# Mutating a nanobody against a Micromonospora cellulose binding domain-containing protein

Target, a cellulose binding domain-containing protein from Micromonospora (possibly a single domain of it): MTVRTTGGGEPPTGGCRVTYAANSWSTGFTGSIAVANTGASAWPNWTLTFRFTGNQQVTQGWSAKFSQSGQQVTVTNESWNGTVAVKGSVSVGFNATYSGTNAAPVGFAVNGTPCTVN

Starting nanobody, numbered sequentially along the chain: QVQLVESGGGLVQAGGSLRLSCAASGSDFRIYLAGWYRQAPGKQRELVAAIDETGKTYYADSVKGRFTISRDNAKNTVYLQMNSLKPGDTAVYYCNLVVLEGYRMYEYWGQGTQVTVSS

Structure prediction before any mutation:
Amino acid sequence: MTVRTTGGGEPPTGGCRVTYAANSWSTGFTGSIAVANTGASAWPNWTLTFRFTGNQQVTQGWSAKFSQSGQQVTVTNESWNGTVAVKGSVSVGFNATYSGTNAAPVGFAVNGTPCTVN
Amino acid sequence: QVQLVESGGGLVQAGGSLRLSCAASGSDFRIYLAGWYRQAPGKQRELVAAIDETGKTYYADSVKGRFTISRDNAKNTVYLQMNSLKPGDTAVYYCNLVVLEGYRMYEYWGQGTQVTVSS
């Protein structure tokens, strides 16, 4: 079994790569997500999805519109950063709460295509 | 907490240039995301330019090639160099900073600076 996250087994054939980082204190954290277009075509817009595995709740986000239903988070581009060229990238940031363990999210996908995770 | 001071606005003839500055002061913070927005009378506030923590820049189509956003992390200052100004660039320009302050991001808006471009 690999030691990578659930989304980080064999690389998907899709065209995205995610770098996730969190900076945590006892009940909250900041999250950063860099999303790279590793596919064959530019994105005219993008929707990033992922799932927390605990009780994490996004409270504010920047460079994208964040929504959350249960553990599932949906992140959509702003009007000014929707176009991502091949080999280009976009970054988003957020504040969140949690209690207990703050594990990294699983199931990163862009426009429905699973991403590799760094 | 962080305070913003905007400067560099004013009246300029079409074809001229202005440089806007947004200086942030406070203790133990860093700028995560910076942007300049503008609002003309009767219009919605719009993003003009943004620069992220990696230095990647974004521009509205209406200003590409004429405006340049930059940042000086040592001075905690963000600049907007505006060249080839047109009457349609007339607006109040607002600095917007998202800063990391301790373990949380905070958003700050400047009070705005007027830019007027005469024909």

All structures and outcomes here were computed, not measured in experiments.

## Round 1: K56R

In silico, K56R should lower affinity for the target sharply. The binder's K56, in CDR2, had hydrogen-bonded to the backbone of target S89, whereas the variant could not be placed reliably. Arginine keeps the charge, so its larger, flatter tip may have been the problem. The starting design was kept.

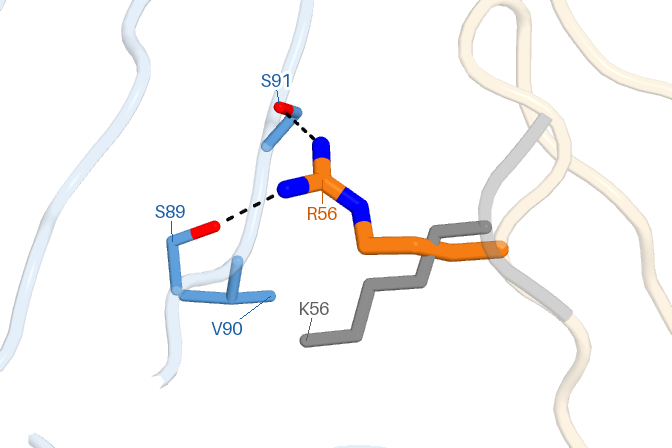
K56R beside target S89, V90 and S91, with the old side chain gray, the new one orange and target residues blue. Dashes in these pictures mark polar contacts in a single prediction; a bond that most other predictions lack is treated as absent in the text.

## Round 2: K56P and R104K

The K56P/R104K variant seemed to bind far less strongly than the starting design in the prediction, and was dropped. No dependable binding arrangement emerged. Proline cannot donate the hydrogen bond to target S89, and lysine might not reproduce the one from CDR3's R104 to target Q60. Either could have been responsible.

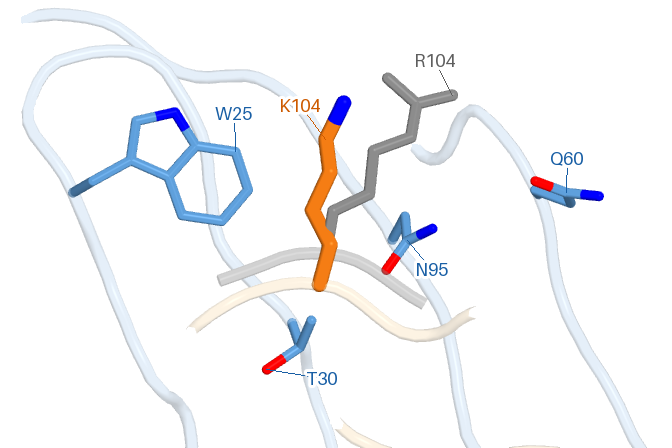
R104K near target W25, T30, Q60 and N95.

## Round 3: Y103F and M105Y

With Y103F and M105Y, the modelled interface was likely worse than the starting one, so neither was kept. In CDR3, F103 held on to target W25 and gained a backbone hydrogen bond to T30, but lost N23 and S24. The binder's Y105 retained methionine's contacts with target W62, G93 and N95 while spreading onto T30 and F94. These mixed changes did not reveal which mutation hurt.

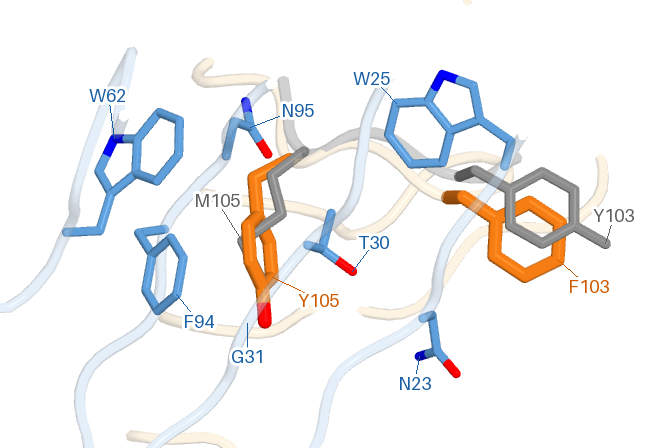
Y103F and M105Y among target N23, W25, T30, W62, F94 and N95.

## Round 4: T54F and Y58F

T54F with Y58F probably left the binder holding the target far less tightly, according to the model. In CDR2, T54 had made no stable contact, and F54 only grazed target S91. The binder's F58 lay against target W80 and N81, as tyrosine had. The missing hydroxyl or the added bulk may have mattered, but the contacts did not explain the drop. Both were discarded.

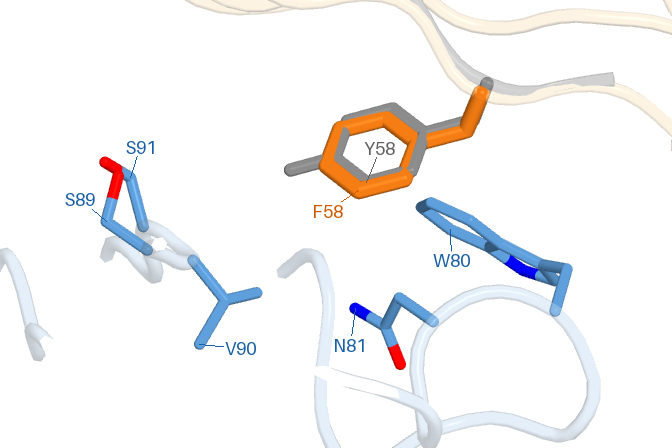
Y58F near target W80, N81 and S89.

## Round 5: L33N and K56R

For L33N with K56R, predicted binding deteriorated greatly, and the pair was rejected. CDR1's L33 had only brushed target W62 and S63, and the variant's placement was uncertain. Since K56R had done as much alone, this said little about asparagine.

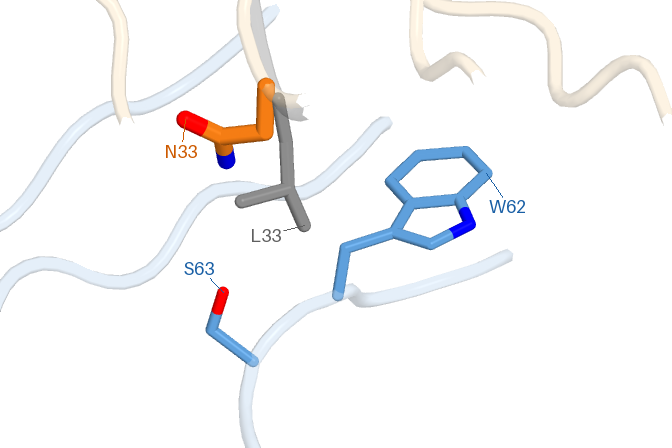
L33N near target W62 and S63, with the variant laid onto the earlier design's pose.

## Round 6: Y32F

In silico, Y32F should raise affinity, and it became the best design so far. CDR1's Y32 had hydrogen-bonded to the backbone of target V92 and rested on G93. Phenylalanine gave up that bond but lay against both residues, while the binder's L33 gained contact with target W80. Glycine leaves a flat surface for a ring, and burying the hydroxyl may have cost more than its bond repaid.

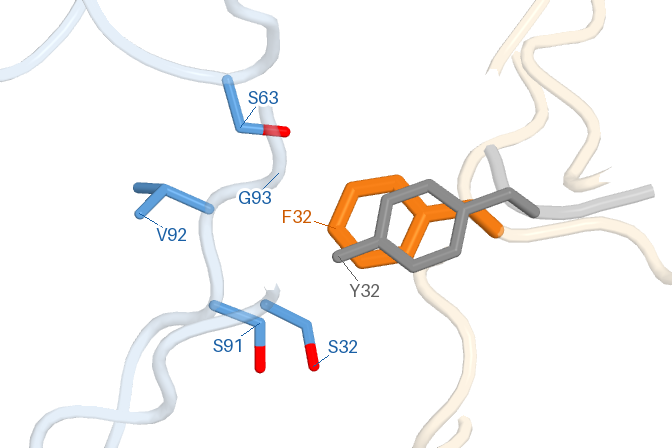
Y32F near target S32, S91, V92 and G93.

## Round 7: Y58M

The Y58M variant seemed, in the model, to bind far less strongly than the best design so far. Methionine still reached target W80 but lost N81, and the binder's E107 came away from target W62. New contacts elsewhere did not compensate, suggesting that a flexible chain was a poor substitute for tyrosine's broad ring. Y58 stayed.

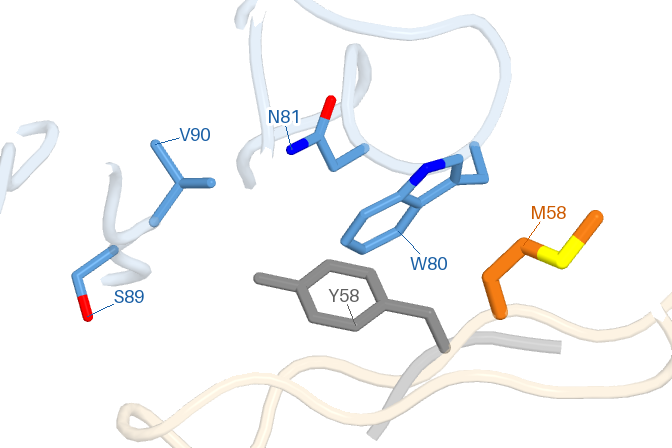
Y58M beside target W80 and N81.

## Round 8: E107V

The predicted interface with E107V was likely worse than that of the best design so far. CDR3's E107 had leaned on target W62, whereas valine only skimmed target A21 and N23 in a different binding orientation. Because the whole binder had moved, a local cause was hard to assign. The mutation was dropped.

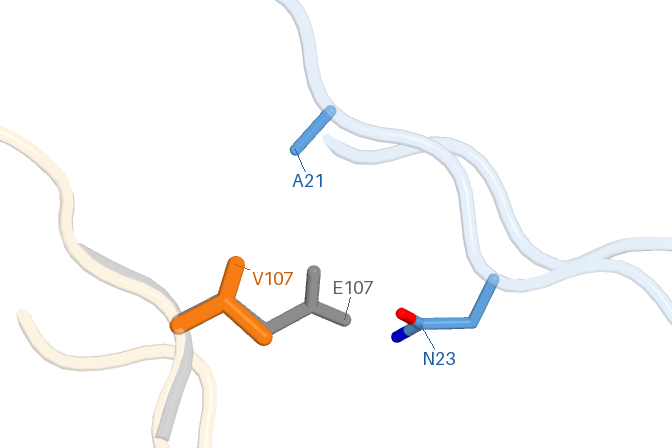
E107V near target A21 and N23, with the old binder laid onto the new pose.

## Round 9: T54I and K56T

T54I with K56T probably made the modelled binder grip more tightly, and both were carried forward. Where T54 had grazed target S91, isoleucine settled against A34, S89 and S91, plausibly covering these small side chains with its nonpolar surface. The binder's T56 preserved the hydrogen bond to the backbone of target S89, so that bond needed no positive charge. Binder D52 also gained target S91, while binder L33 lost target W80. Neither mutation could be credited alone.

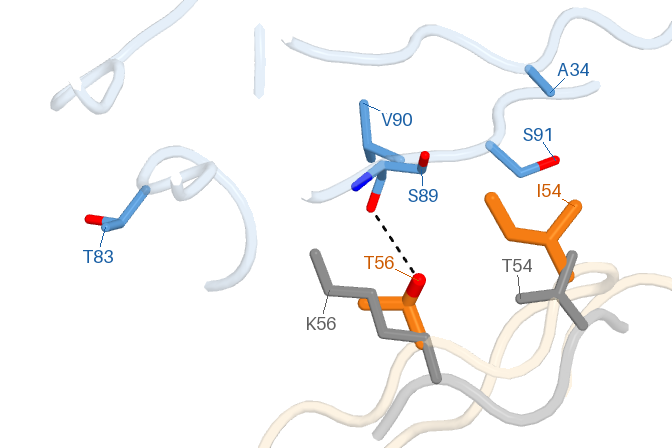
T54I and K56T beside target A34, S89, V90 and S91.

## Round 10: A50I and M105H

For A50I with M105H, computed binding fell far below the best design so far, and both were discarded. The variant found no convincing position. Isoleucine may have crowded target W80, which CDR2's small A50 had touched, or polar histidine may have suited M105's site on target T30, W62 and G93 poorly.

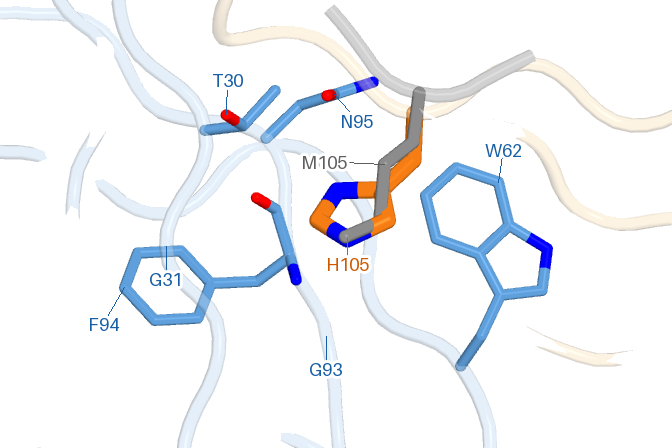
M105H near target T30, W62, G93 and N95, with the variant laid onto the earlier design's pose.

## Round 11: F32L and E53I

In silico, F32L with E53I should lower affinity greatly, so neither was kept. The complex could not be modelled with confidence. Leucine removed the ring lying on target V92 and G93, while isoleucine removed a CDR2 charge at the fringe of target S32 and S91. Their effects could not be separated here.

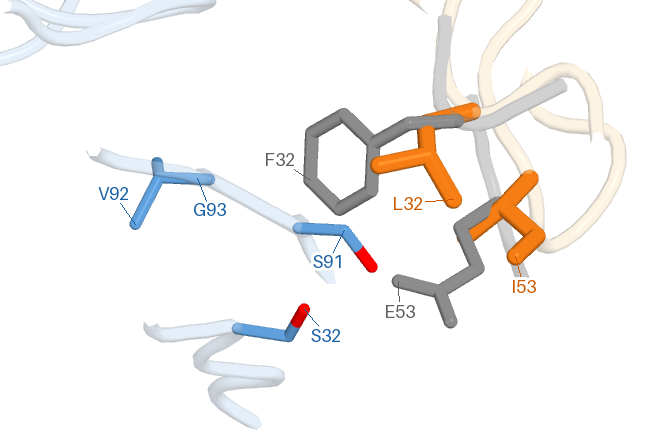
F32L and E53I near target S32, S91, V92 and G93.

## Round 12: L33D and A50T

The L33D/A50T variant seemed to bind far less strongly in the prediction, and was set aside. Its placement was unreliable. The binder's L33 had been close to target W62 and S63, and its A50 against target W80, so polar groups may have been unwelcome beside these tryptophans.

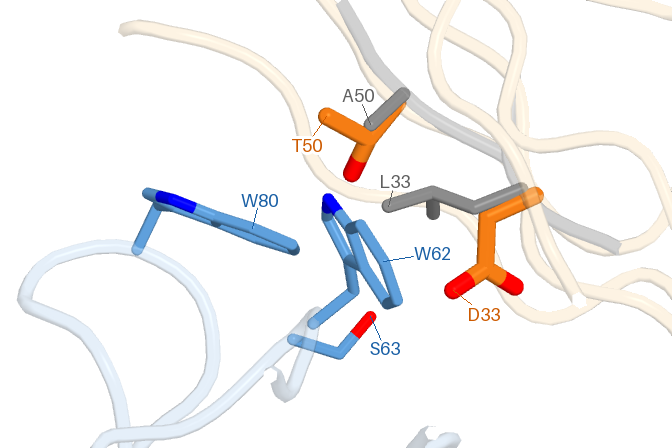
L33D and A50T near target W62, S63 and W80, with the variant laid onto the earlier design's pose.

## Round 13: V98W and L100Q

With V98W and L100Q, the computed interface was likely far worse, and both were rejected. No trustworthy complex formed in the model. CDR3's V98 had already been touching target W62, perhaps leaving no room for tryptophan. The binder's L100 had only skirted target N23 and T30, though glutamine could also have contributed.

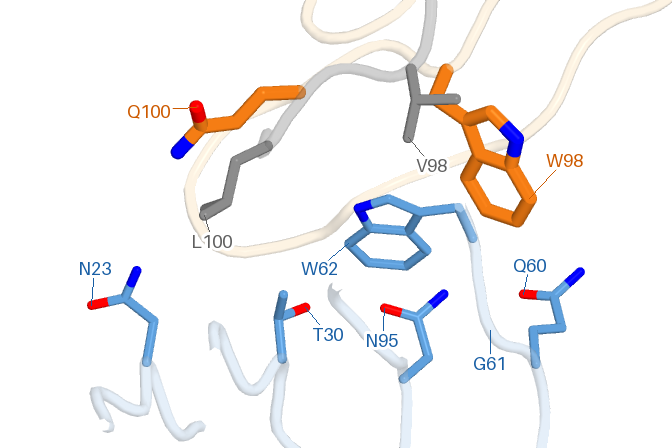
V98W and L100Q near target N23, T30, Q60 and W62.

## Round 14: I54V and E107D

I54V with E107D probably loosened the modelled binding, and neither was adopted. Each removed one carbon. Valine lost target A34 and only grazed S89 and S91, while aspartate scarcely reached target W62. Reach seemed to matter at one or both positions.

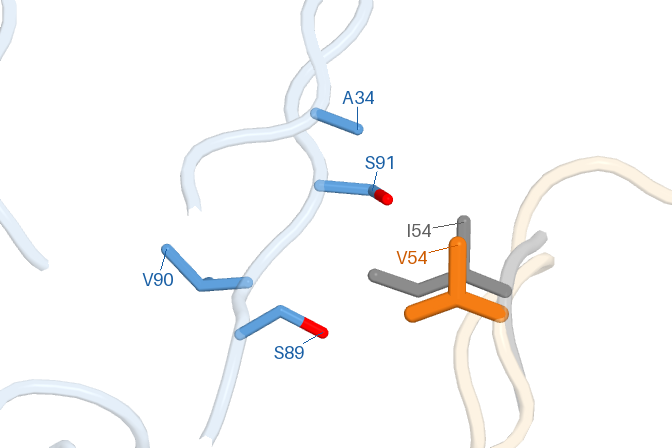
I54V near target A34, S89, V90 and S91.

## Round 15: G102R and R104G

For G102R with R104G, predicted binding improved, making this the best design so far. The binder lost hydrogen bonds from G102's backbone to target N23 and from R104 to target Q60. The new arginine only brushed target W25, and the new glycine sat loosely near W25, T30 and N95. Binder L33 regained target W80, while binder E107 lost target W62. The contacts did not explain the gain, though moving the flexible glycine may have let CDR3 settle more comfortably.

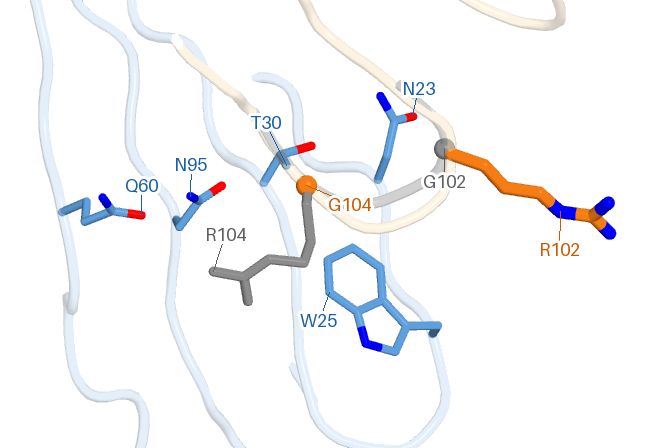
G102R and R104G near target N23, W25, T30, Q60 and N95.

## Round 16: M105F

In silico, M105F should leave affinity about unchanged. Phenylalanine kept target T30, W62 and G93 and the backbone hydrogen bond to N95, and added contact with F94 and N95. Other contacts shifted both ways, including binder I54's loss of target S91. The site apparently accepted a nonpolar ring without rewarding it, and M105 stayed.

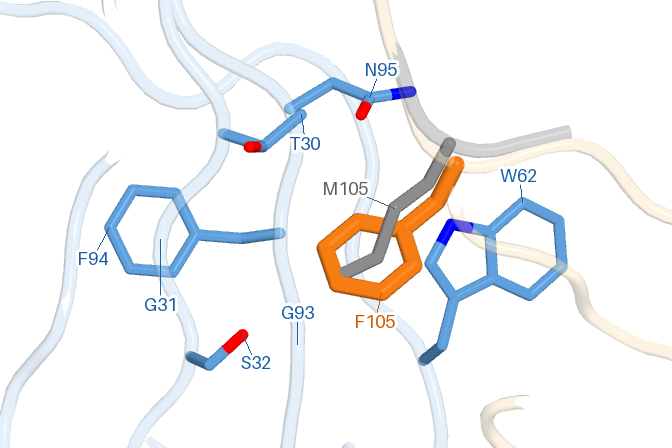
M105F among target T30, W62, G93, F94 and N95.

## Round 17: F32L

The F32L variant seemed, by computation, to bind less strongly than the best design so far. Phenylalanine had covered target S32, V92 and G93, but leucine made no lasting contact, and the binder's T56 lost its hydrogen bond to target S89. This suggested that the flat ring mattered beyond being hydrophobic. F32 was retained.

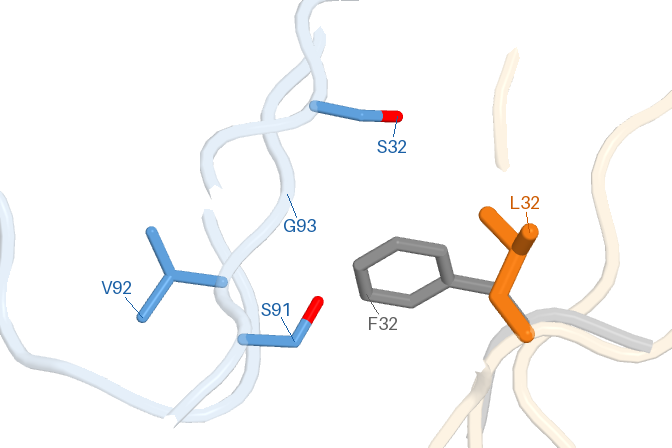
F32L near target S32, S91, V92 and G93.

## Round 18: L100E

The predicted interface with L100E was likely about equal to that of the best design so far. Glutamate kept leucine's contact with target T30 and added hydrogen bonds to N23 and T30. These may only have repaid the cost of stripping water from a charged group. L100 stayed.

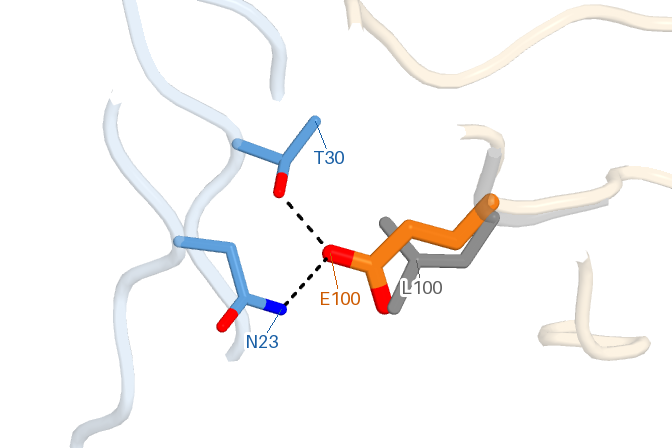
L100E beside target N23 and T30.

## Round 19: T56L and G104L

T56L with G104L probably left the modelled binder far more loosely bound, and both were dropped. L56 could not hydrogen-bond to target S89 and merely brushed it and V90. The binder's L104 rested on target N95, and its Y103 gained target N23, S24 and T30, but other contacts were lost. The missing bond or a stiffer CDR3 could have been responsible.

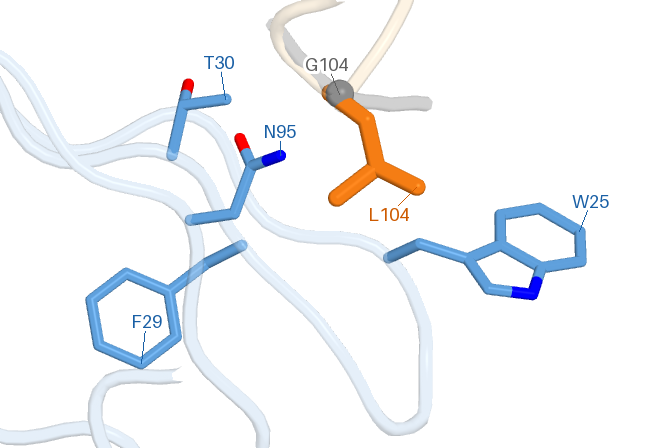
G104L near target W25, F29, T30 and N95.

## What this target wants from a binder

The best design overall carried Y32F, T54I, K56T, G102R and R104G. It had a confidently modelled interface and was predicted to bind far better than the start.

Final sequence: QVQLVESGGGLVQAGGSLRLSCAASGSDFRIFLAGWYRQAPGKQRELVAAIDEIGTTYYADSVKGRFTISRDNAKNTVYLQMNSLKPGDTAVYYCNLVVLERYGMYEYWGQGTQVTVSS

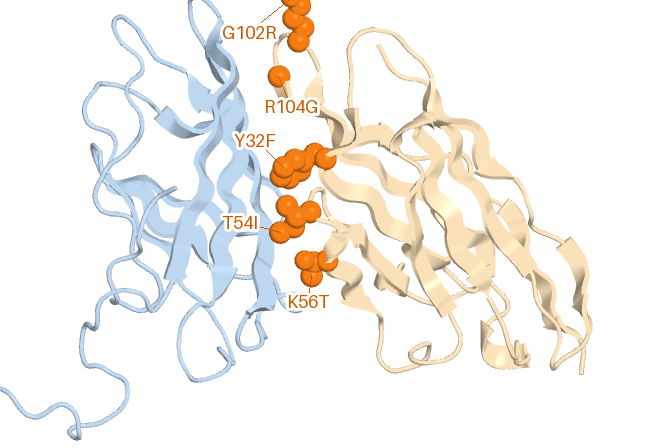
The whole final complex, with the target pale blue, the binder pale orange and side chains that differ from the start as orange spheres.

The predictions favored nonpolar cover over the target's strands and tryptophans. Binder position 32 did best with phenylalanine, lying across target S32, V92 and G93. Isoleucine at binder position 54, over target A34 and S89 to S91, was favored together with threonine at 56, which hydrogen-bonded to the backbone of target S89.

Around target W80, the predictions favored keeping the binder's Y58, with L33 and L47 alongside and a small A50. At target W62, they supported binder V98 and either methionine or phenylalanine at 105, whose backbone bonded to target N95. The binder's Y103 rested on target W25, R102 and G104 were favored as a pair, and position 100 accepted leucine or glutamate.

The clearest mutations to avoid, each predicted to weaken binding alone, were F32L, K56R, Y58M and E107V. Polar residues at binder position 33 and bulkier ones at 50 or 98 also looked unfavorable, but were tried only in pairs. Extra hydrogen bonds or contacts did not by themselves ensure better predicted binding.